Biochemist: A glutamate on one helix of the target meets arginines from separate loops of our antibody Fv. The target is a carrier domain-containing protein from Streptomyces: MNEQESVAREMTAIWCEVLDLGADEMDPDESLFEVGGTSLQAVKLMTRIQEAFGVELELTVVFAEGSVARLTELVEADLLAELDALEPAEVERLLREEAQNG

The starting binder is: VH: QVQLVQSGAEVKKPGASVKVSCKASGYTSAAQRINWVRQAPGQGLEWMGWIFPVYDKANYAQKVQGRVTMTADTSTSTAYMDLRSLRSDDTAVYYCARPMPGRRPSRRFAMDVWGQGTTVTVSS VL: DIVMTQTPLSLSVTPGQPASISCKSSQSLVDSDGDTYLYWYLQKPGQPPQLLIYEVSNRFSGVPDRFSGSGSGTDFTLKISRVEAEDVGIYYCMQFLNRLSTFGQGTKVEIK

The two are predicted to dock like this:
Amino acid sequence: MNEQESVAREMTAIWCEVLDLGADEMDPDESLFEVGGTSLQAVKLMTRIQEAFGVELELTVVFAEGSVARLTELVEADLLAELDALEPAEVERLLREEAQNG
Amino acid sequence: QVQLVQSGAEVKKPGASVKVSCKASGYTSAAQRINWVRQAPGQGLEWMGWIFPVYDKANYAQKVQGRVTMTADTSTSTAYMDLRSLRSDDTAVYYCARPMPGRRPSRRFAMDVWGQGTTVTVSS
Amino acid sequence: DIVMTQTPLSLSVTPGQPASISCKSSQSLVDSDGDTYLYWYLQKPGQPPQLLIYEVSNRFSGVPDRFSGSGSGTDFTLKISRVEAEDVGIYYCMQFLNRLSTFGQGTKVEIK
């Protein structure tokens, strides 16, 4: 499983668990705000994302902007920045690979 | 309530291999980077390396380079450290440790949760 | 590898008195992002290490305010303003610059 599919798959699972949804009931582009979610659900999402990825997001970002797609992008960007701090040559390789396939 | 639970003590002969497991509880995957640190009897802490499961990328301390493999199974939230060609000076307690969660990547270089340790004894 | 040198290696302290531990790195621990990759851990007898201080001076959650970290570049200090019995153990500084980490030798703190 490649890294982008892994984050998106895990984020989908977290979202569906917190909102008590089946995978067929969720739109990856709808934010918590747009689906009428609560601030308690935003805290749960933030906590579950932190547990799964070690990434701490702002509560206001999770509530206002947080869809499955957006949260995945934010987490992926943060993890890539962490890898860049550790091994920038690997980040350069991954970015070249994405450009060639994209 | 995140915990890291490691496999039990091992007694090995020189030249053998050991594989220590580190299972995370309290979250759904082990996507976070995991560090391995060892401590020989009466000695200080020695960092061995890390595994970054999201990227399937590992990095090892020079002293163990070529003898160690670090892997992770995200479906079981378990990280592994496999140390080969064991020597008597590999006798140590082996710890896994996870990064402190943080808003910035640099915060995640701290290690806030440590496993209980796995004693590996290498003797003839 | 970046060498981390701690002094003293052993420290015997009267309860309620201050303690100070020096950590020196063989090169600057400041990265191009401006952050300083210096951390402190305490290993109490029979326990795994525990995080005390991250990035020079930030106390980890639950660490009492009698612990403080300071320093810059290559010279760092951990201070305990009033040593208590529960502070007994071995203190380690650690660097994690770039892709490699190393620890200092450790400083054993005892109550006399």
């Amino acid at each position: 499983m490649n890294e982008q599919e892994s984050v998106a798959r895990e984020m989908t699972a977290i979202w569906c668990e917190v909102l008590d949804l089946g995978a067929d009931e969720m739109d990856p582009d709808e934010s918590l705000f747009e689906v009428g979610g609560t601030s308690l659900q935003a805290v749960k999402l933030m906590t579950r994302i932190q547990e799964a990825f070690g990434v701490e997001l702002e509560l206001t970002v999770v509530f206002a902007e947080g869809s499955v797609a957006r949260l995945t992008e934010l987490v992926e960007a943060d993890l890539l920045a962490e890898l860049d701090a550790l091994e920038p040559a690997e980040v350069e390789r991954l970015l070249r690979e994405e450009a060639q396939n994209g | 309530q995140v915990q890291l639970v490691q496999s039990g003590a091992e007694v090995k002969k020189p030249g053998a291999s050991v594989k220590v497991s580190c299972k995370a509880s309290g979250y759904t995957s082990a996507a976070q980077r995991i560090n391995w640190v060892r401590q020989a009897p009466g000695q200080g802490l020695e960092w061995m390396g890390w595994i970054f499961p999201v990227y399937d990328k590992a990095n090892y301390a020079q002293k163990v380079q070529g003898r160690v493999t670090m892997t992770a199974d995200t479906s079981t939230s378990t990280a592994y450290m496999d140390l080969r060609s064991l020597r008597s000076d590999d006798t140590a307690v082996y710890y896994c440790a996870r990064p402190m969660p943080g808003r910035r990547p640099s915060r995640r270089f701290a290690m806030d949760v440590w496993g209980q340790g796995t004693t590996v004894t290498v003797s003839s | 590898d970046i060498v981390m040198t701690q002094t003293p290696l052993s420290l015997s302290v009267t309860p309620g008195q201050p303690a100070s531990i020096s950590c020196k790195s063989s090169q600057s621990l400041v990265d191009s992002d401006g952050d300083t990759y210096l951390y402190w851990y305490l290993q109490k007898p029979g326990q795994p290490p525990q995080l005390l201080i991250y990035e020079v001076s930030n106390r980890f959650s639950g660490v009492p305010d009698r612990f403080s970290g300071s320093g810059s570049g290559t010279d760092f200090t951990l201070k305990i303003s009033r040593v208590e019995a529960e502070d007994v153990g071995i203190y380690y500084c650690m660097q994690f610059l770039n892709r490699l980490s190393t620890f200092g030798q450790g400083t054993k703190v005892e109550i006399k």

Structural biologist: That is Glu82. Target residues take no prefix, while the binder's take H: for heavy or L: for light, numbered sequentially along each chain. However plausible they seem, all structures and binding effects here are computed, not measured.

Biochemist: In CDR-H3, H:Arg108 touches Gly54 and forms salt bridges with Asp78 and Glu82, while H:Phe109 rests on Ala85 and Leu86. Is binding lower or higher after H:R108S with H:F109Y?

Structural biologist: Predicted to be far lower, so the start remains our baseline. No reliable pose emerges. Serine lacks arginine's charge and reach, a likely cost, though tyrosine's added hydroxyl may also matter.

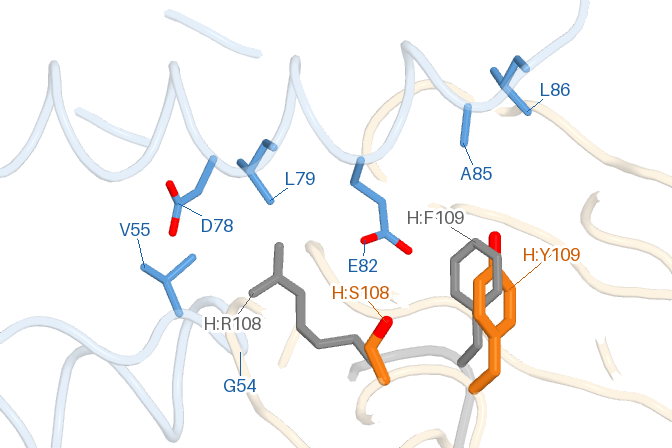
H:R108S and H:F109Y, old side chains gray and new ones orange, with target Asp78, Glu82, Ala85 and Leu86 in blue. In every panel, a dashed line is a polar contact in that particular model; the text counts only contacts that most of the models share.

Biochemist: H:Ala31 in CDR-H1 touches Phe53, and H:Val54 in CDR-H2 touches Glu3 and Leu79. Briefly, what is the expected effect of H:A31G with H:V54L?

Structural biologist: Expected to enhance binding, and both enter the baseline. H:Gly31 only grazes Phe53 and Leu79, while H:Leu54 lies against Val7 and Leu79. Leucine's extra length may suit that hydrophobic patch, but neither mutation is tested alone.

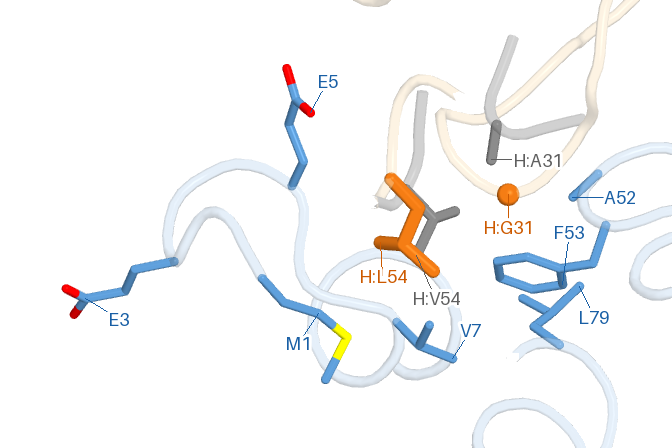
H:V54L and H:A31G near target Glu3, Val7, Phe53 and Leu79.

Biochemist: H:Thr28 in CDR-H1 brushes Glu51 and Ala52, and L:Phe96 in CDR-L3 just reaches Leu86. Tell me plainly whether H:T28N with L:F96W helps or harms.

Structural biologist: It harms predicted binding badly. H:Asn28 hydrogen-bonds to Glu10 and L:Trp96 settles on Leu86, but H:Tyr27 and H:Ser29 lose hold of Ala52, including the serine's hydrogen bond to its backbone. Those losses may outweigh the gains.

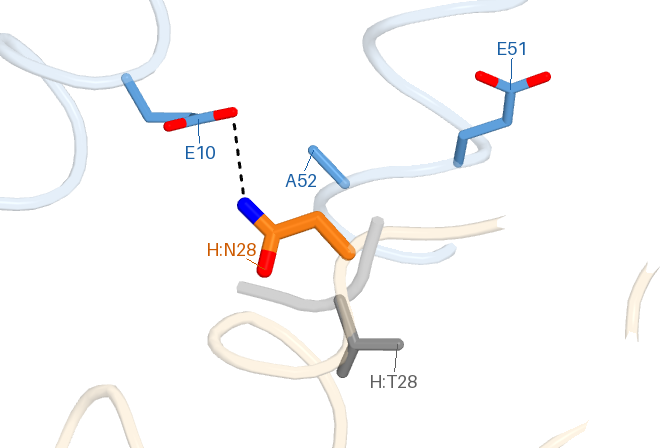
H:T28N beside target Glu10, Glu51 and Ala52.

Biochemist: H:Phe52 in CDR-H2 lies on Glu82 and Leu83, and H:Arg108 pairs with Asp78 and Glu82. Is binding lower or higher after H:F52L with H:R108N?

Structural biologist: Much lower in the prediction, with no dependable placement. Neutral asparagine cannot form salt bridges, and leucine probably covers less of the helix than the ring does.

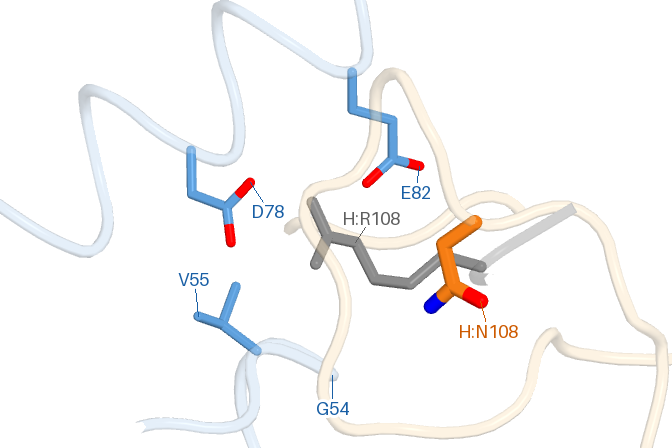
H:R108N laid onto the baseline pose, with target Gly54, Asp78 and Glu82.

Biochemist: In CDR-H3, H:Gly102 hydrogen-bonds backbone to backbone with Gly54 and Glu56, and H:Phe109 contacts Ala85 and Leu86. What effect should I expect from H:G102Y with H:F109W?

Structural biologist: Expect greatly diminished binding. The pose is uncertain, but such close backbone pairing may need glycine's small size and flexibility. The larger tryptophan could also crowd its neighbours.

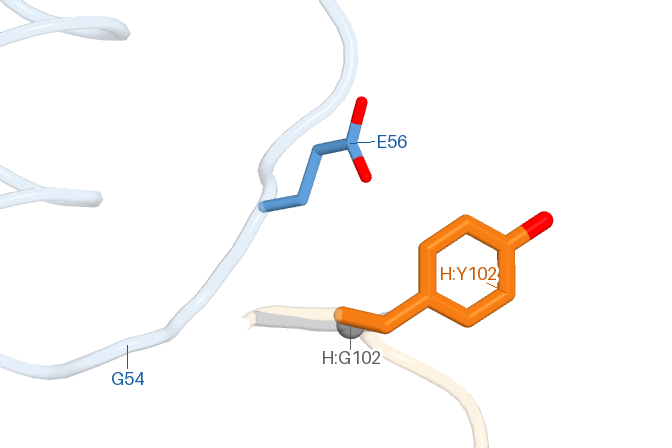
H:G102Y with target Gly54 and Glu56.

Biochemist: H:Leu54 touches Val7 and Leu79, and H:Pro105 in CDR-H3 sits on Ala81 and Glu82. Does H:L54W with H:P105R help or harm?

Structural biologist: It harms modelled binding severely. H:Trp54 keeps leucine's partners and adds Glu5, Ser6, Glu10 and Phe53, while H:Arg105 keeps proline's without gaining a salt bridge. The pose shifts, and H:Gln32 loses its hydrogen bond to the Glu51 backbone. The added bulk may push the binder out of register.

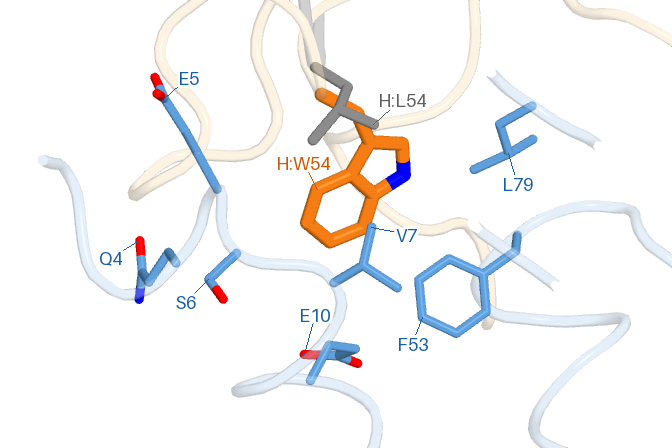
H:L54W among target Glu5, Ser6, Val7, Glu10, Phe53 and Leu79.

Biochemist: Take H:Leu54 again, on Val7 and Leu79, along with H:Arg103 in CDR-H3, salt-bridged to Glu58. Is binding lower or higher after H:L54Y with H:R103V?

Structural biologist: Computed to be far lower, with no trustworthy contacts to read. Valine gives up the charge pairing, and tyrosine may fit poorly in leucine's place.

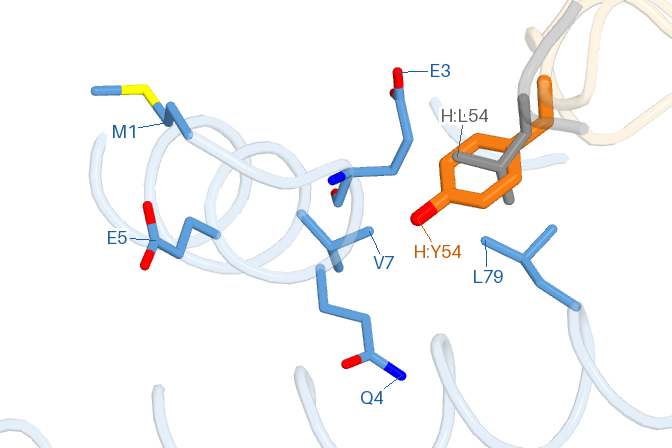
H:L54Y near target Glu3, Val7 and Leu79.

Biochemist: H:Arg33 in CDR-H1 forms a salt bridge with Glu82 and touches Leu86, while H:Pro105 meets Ala81 and Glu82. In short, what is expected of H:R33S with H:P105N?

Structural biologist: Sharply diminished binding is expected, and the binder finds no convincing position. Serine removes a positive partner of Glu82, and polar asparagine may be a poor cover for Ala81.

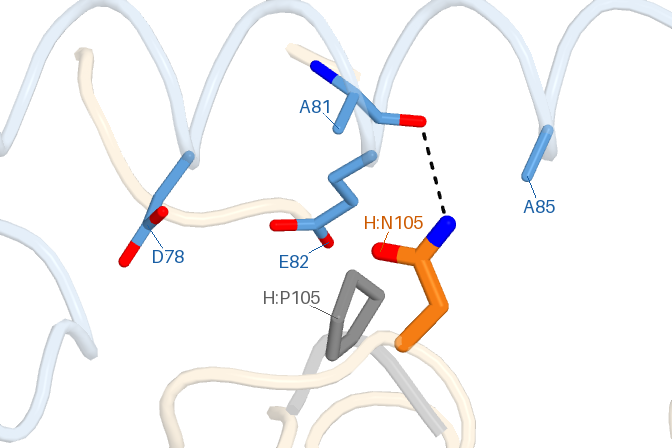
H:P105N beside target Asp78, Ala81, Glu82 and Ala85.

Biochemist: H:Gly31 skims Phe53 and Leu79, and H:Pro105 still sits on Ala81 and Glu82. Plainly, does H:G31I with H:P105I help or harm?

Structural biologist: Neither, really: predicted binding is about the same, so the baseline stays. H:Ile31 presses on Phe53, and H:Ile105 adds Ala85 to proline's contacts. However, H:Gly102 loses its backbone bond to Glu56, so gains and losses may cancel.

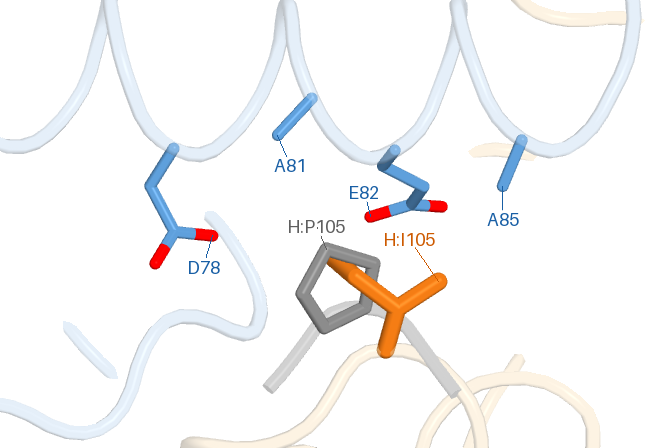
H:P105I with target Asp78, Ala81, Glu82 and Ala85.

Biochemist: H:Arg33 pairs with Glu82, L:Arg99 in CDR-L3 pairs with Glu87, and both touch Leu86. Is binding lower or higher after H:R33F with L:R99Q?

Structural biologist: Far lower, by prediction, and the pose is unresolved. Both replacements are neutral, which probably suits this acidic stretch poorly.

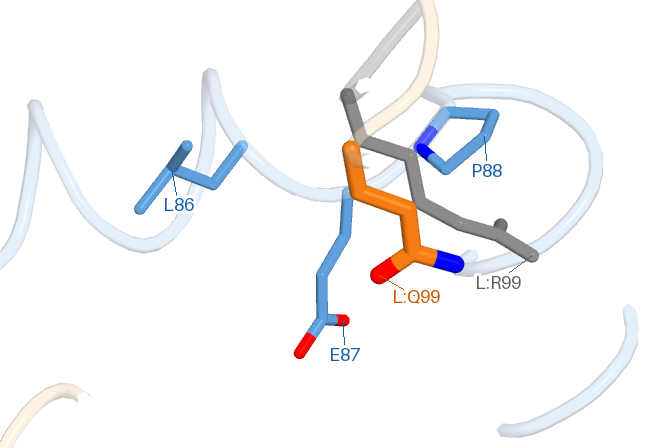
L:R99Q near target Leu86, Glu87 and Pro88.

Biochemist: H:Tyr27 in CDR-H1 hydrogen-bonds to Glu10 and leans on Ala52, while H:Leu54 covers Val7 and Leu79. For my report, what is the expected effect of H:Y27L with H:L54G?

Structural biologist: Expected to diminish binding greatly, with no reliable complex. Leucine lacks tyrosine's hydrogen-bonding hydroxyl, and glycine presumably leaves the hydrophobic patch uncovered.

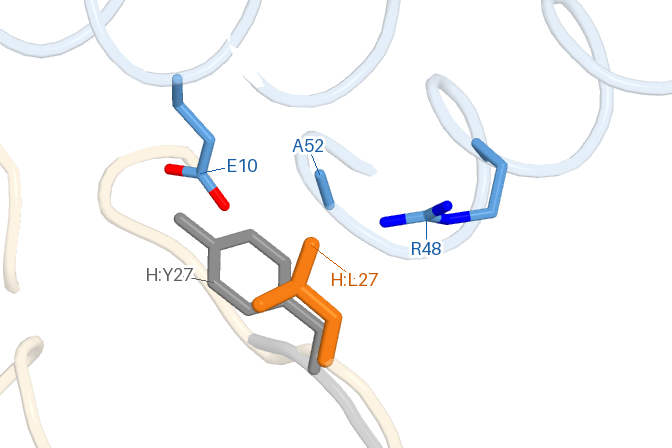
H:Y27L beside target Glu10, Arg48 and Ala52.

Biochemist: In CDR-H2, H:Trp50 rests against Leu86, and H:Phe52 against Glu82 and Leu83. Tell me whether H:W50I with H:F52K helps or harms.

Structural biologist: It harms predicted binding heavily, leaving the placement in doubt. These rings probably give the target's leucines a broad nonpolar surface, which lysine's charge apparently cannot make up for.

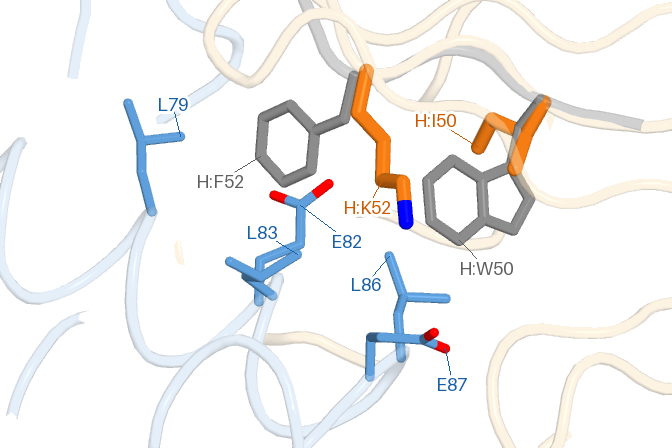
H:F52K and H:W50I laid onto the baseline pose, with target Leu79, Glu82, Leu83 and Leu86.

Biochemist: Neither L:Asp33 in CDR-L1 nor L:Ser101 in CDR-L3 touches the target consistently. Is binding lower or higher after L:D33N with L:S101G?

Structural biologist: Predicted to be higher, and both join the baseline. L:Asn33 brushes Glu87 and Pro88, while L:Gly101 makes no lasting contact. H:Trp50 trades Leu86 for Leu83, H:Phe109 reaches Glu82, and L:Arg99 gains a hydrogen bond to the Ala81 backbone. Removing a negative charge near Glu87 may ease repulsion, though the glycine could also let its loop adjust.

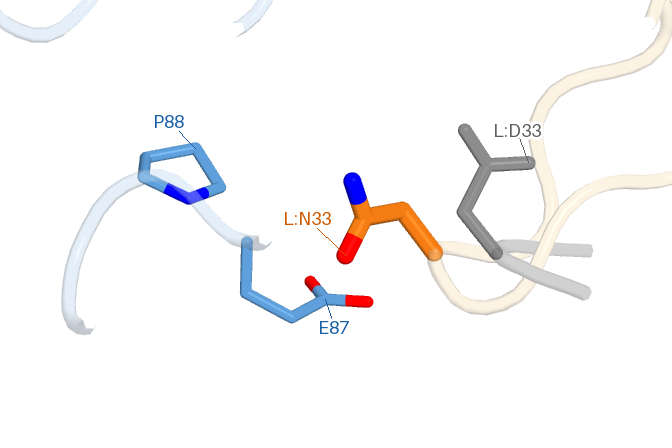
L:D33N with target Glu87 and Pro88.

Biochemist: H:Arg33 forms a salt bridge with Glu82, while H:Arg108 pairs with Asp78 and Glu82 and touches Gly54. What is the short answer on H:R33N with H:R108H?

Structural biologist: Expected to diminish binding drastically, with no credible pose. Asparagine is neutral, histidine mostly so, and both are shorter than arginine, so those carboxylates probably lose their partners.

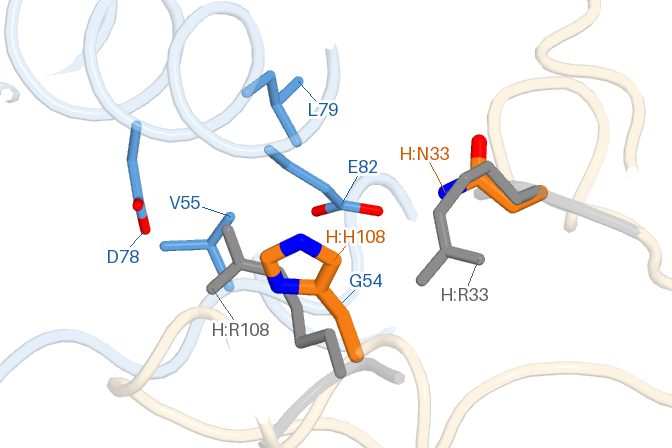
H:R108H and H:R33N laid onto the baseline pose, with target Gly54, Asp78 and Glu82.

Biochemist: H:Ala30 in CDR-H1 has no stable contact, and H:Pro101 in CDR-H3 lies against Gln50 and Gly54. Does H:A30L with H:P101V help or harm?

Structural biologist: It harms computed binding. H:Leu30 finds no steady partner, H:Val101 adds Glu56 to proline's contacts, and H:Arg103 gains a salt bridge to Glu56, while L:Arg99 stops resting on Glu82. These contacts do not readily explain the drop. Perhaps proline's rigidity helps shape the loop.

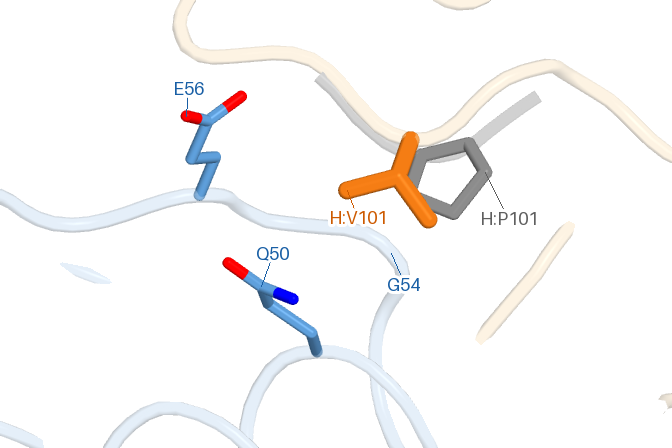
H:P101V near target Gln50, Gly54 and Glu56.

Biochemist: In CDR-H3, H:Pro105 contacts Ala81 and Glu82, and H:Arg107 only grazes Glu56. Is binding lower or higher after H:P105I with H:R107W?

Structural biologist: Higher in the prediction, and both are kept. H:Ile105 retains proline's partners, H:Trp107 has no persistent target contact, and H:Arg103 loses its salt bridge to Glu58. The contacts leave the gain unexplained. H:P105I made no clear difference alongside H:G31I, but on another baseline, so neither mutation can take the credit.

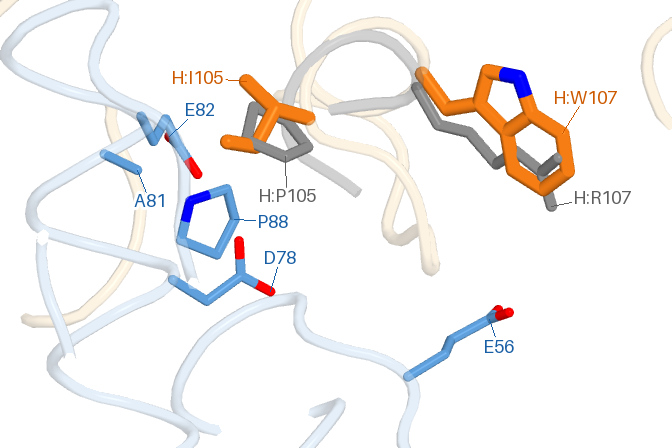
H:P105I and H:R107W with target Glu56, Asp78, Ala81 and Glu82.

Biochemist: Which design is best overall?

Structural biologist: That one, carrying H:A31G, H:V54L, H:P105I, H:R107W, L:D33N and L:S101G. It is predicted to bind far better than the start, with a confidently modelled interface. Its sequence is: VH: QVQLVQSGAEVKKPGASVKVSCKASGYTSAGQRINWVRQAPGQGLEWMGWIFPLYDKANYAQKVQGRVTMTADTSTSTAYMDLRSLRSDDTAVYYCARPMPGRRISWRFAMDVWGQGTTVTVSS VL: DIVMTQTPLSLSVTPGQPASISCKSSQSLVDSNGDTYLYWYLQKPGQPPQLLIYEVSNRFSGVPDRFSGSGSGTDFTLKISRVEAEDVGIYYCMQFLNRLGTFGQGTKVEIK

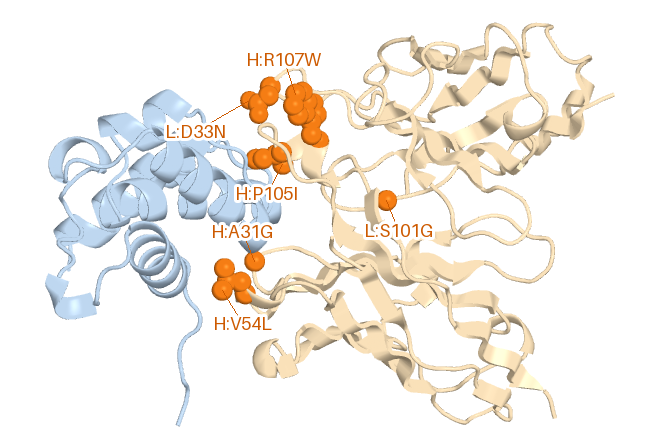
The whole final complex, target pale blue and binder pale orange, with side chains that differ from the start as orange spheres.

Biochemist: What does this target want from a binder?

Structural biologist: The predictions favor long, positive side chains facing its acidic helix: H:Arg33 at Glu82, and H:Arg108 at Asp78 and Glu82. In the final design, L:Arg99 also hydrogen-bonds to the backbone of Ala81 and Glu82, and neutral L:Asn33 to Glu87.

Beside those charges, they favor aromatic cover, with H:Trp50, H:Phe52 and H:Tyr55 together spanning Leu79, Leu80 and Leu83. Medium-sized nonpolar residues seem to suit the flanks: H:Ile105 on Ala81 and Glu82, and H:Leu54, which ends up against Glu5 and Ser6. Around Gly54, they favor keeping H:Pro101 and the backbone pairing of H:Gly102, with H:Gln32 holding the Glu51 backbone nearby.

Because the mutations come in pairs, each single-position preference is an inference. With that caution, the predictions argue against neutralizing the arginines at Glu82, stripping the CDR-H2 rings, enlarging H:Gly102, or replacing H:Leu54 with glycine or a large aromatic, even one that touches more of the target.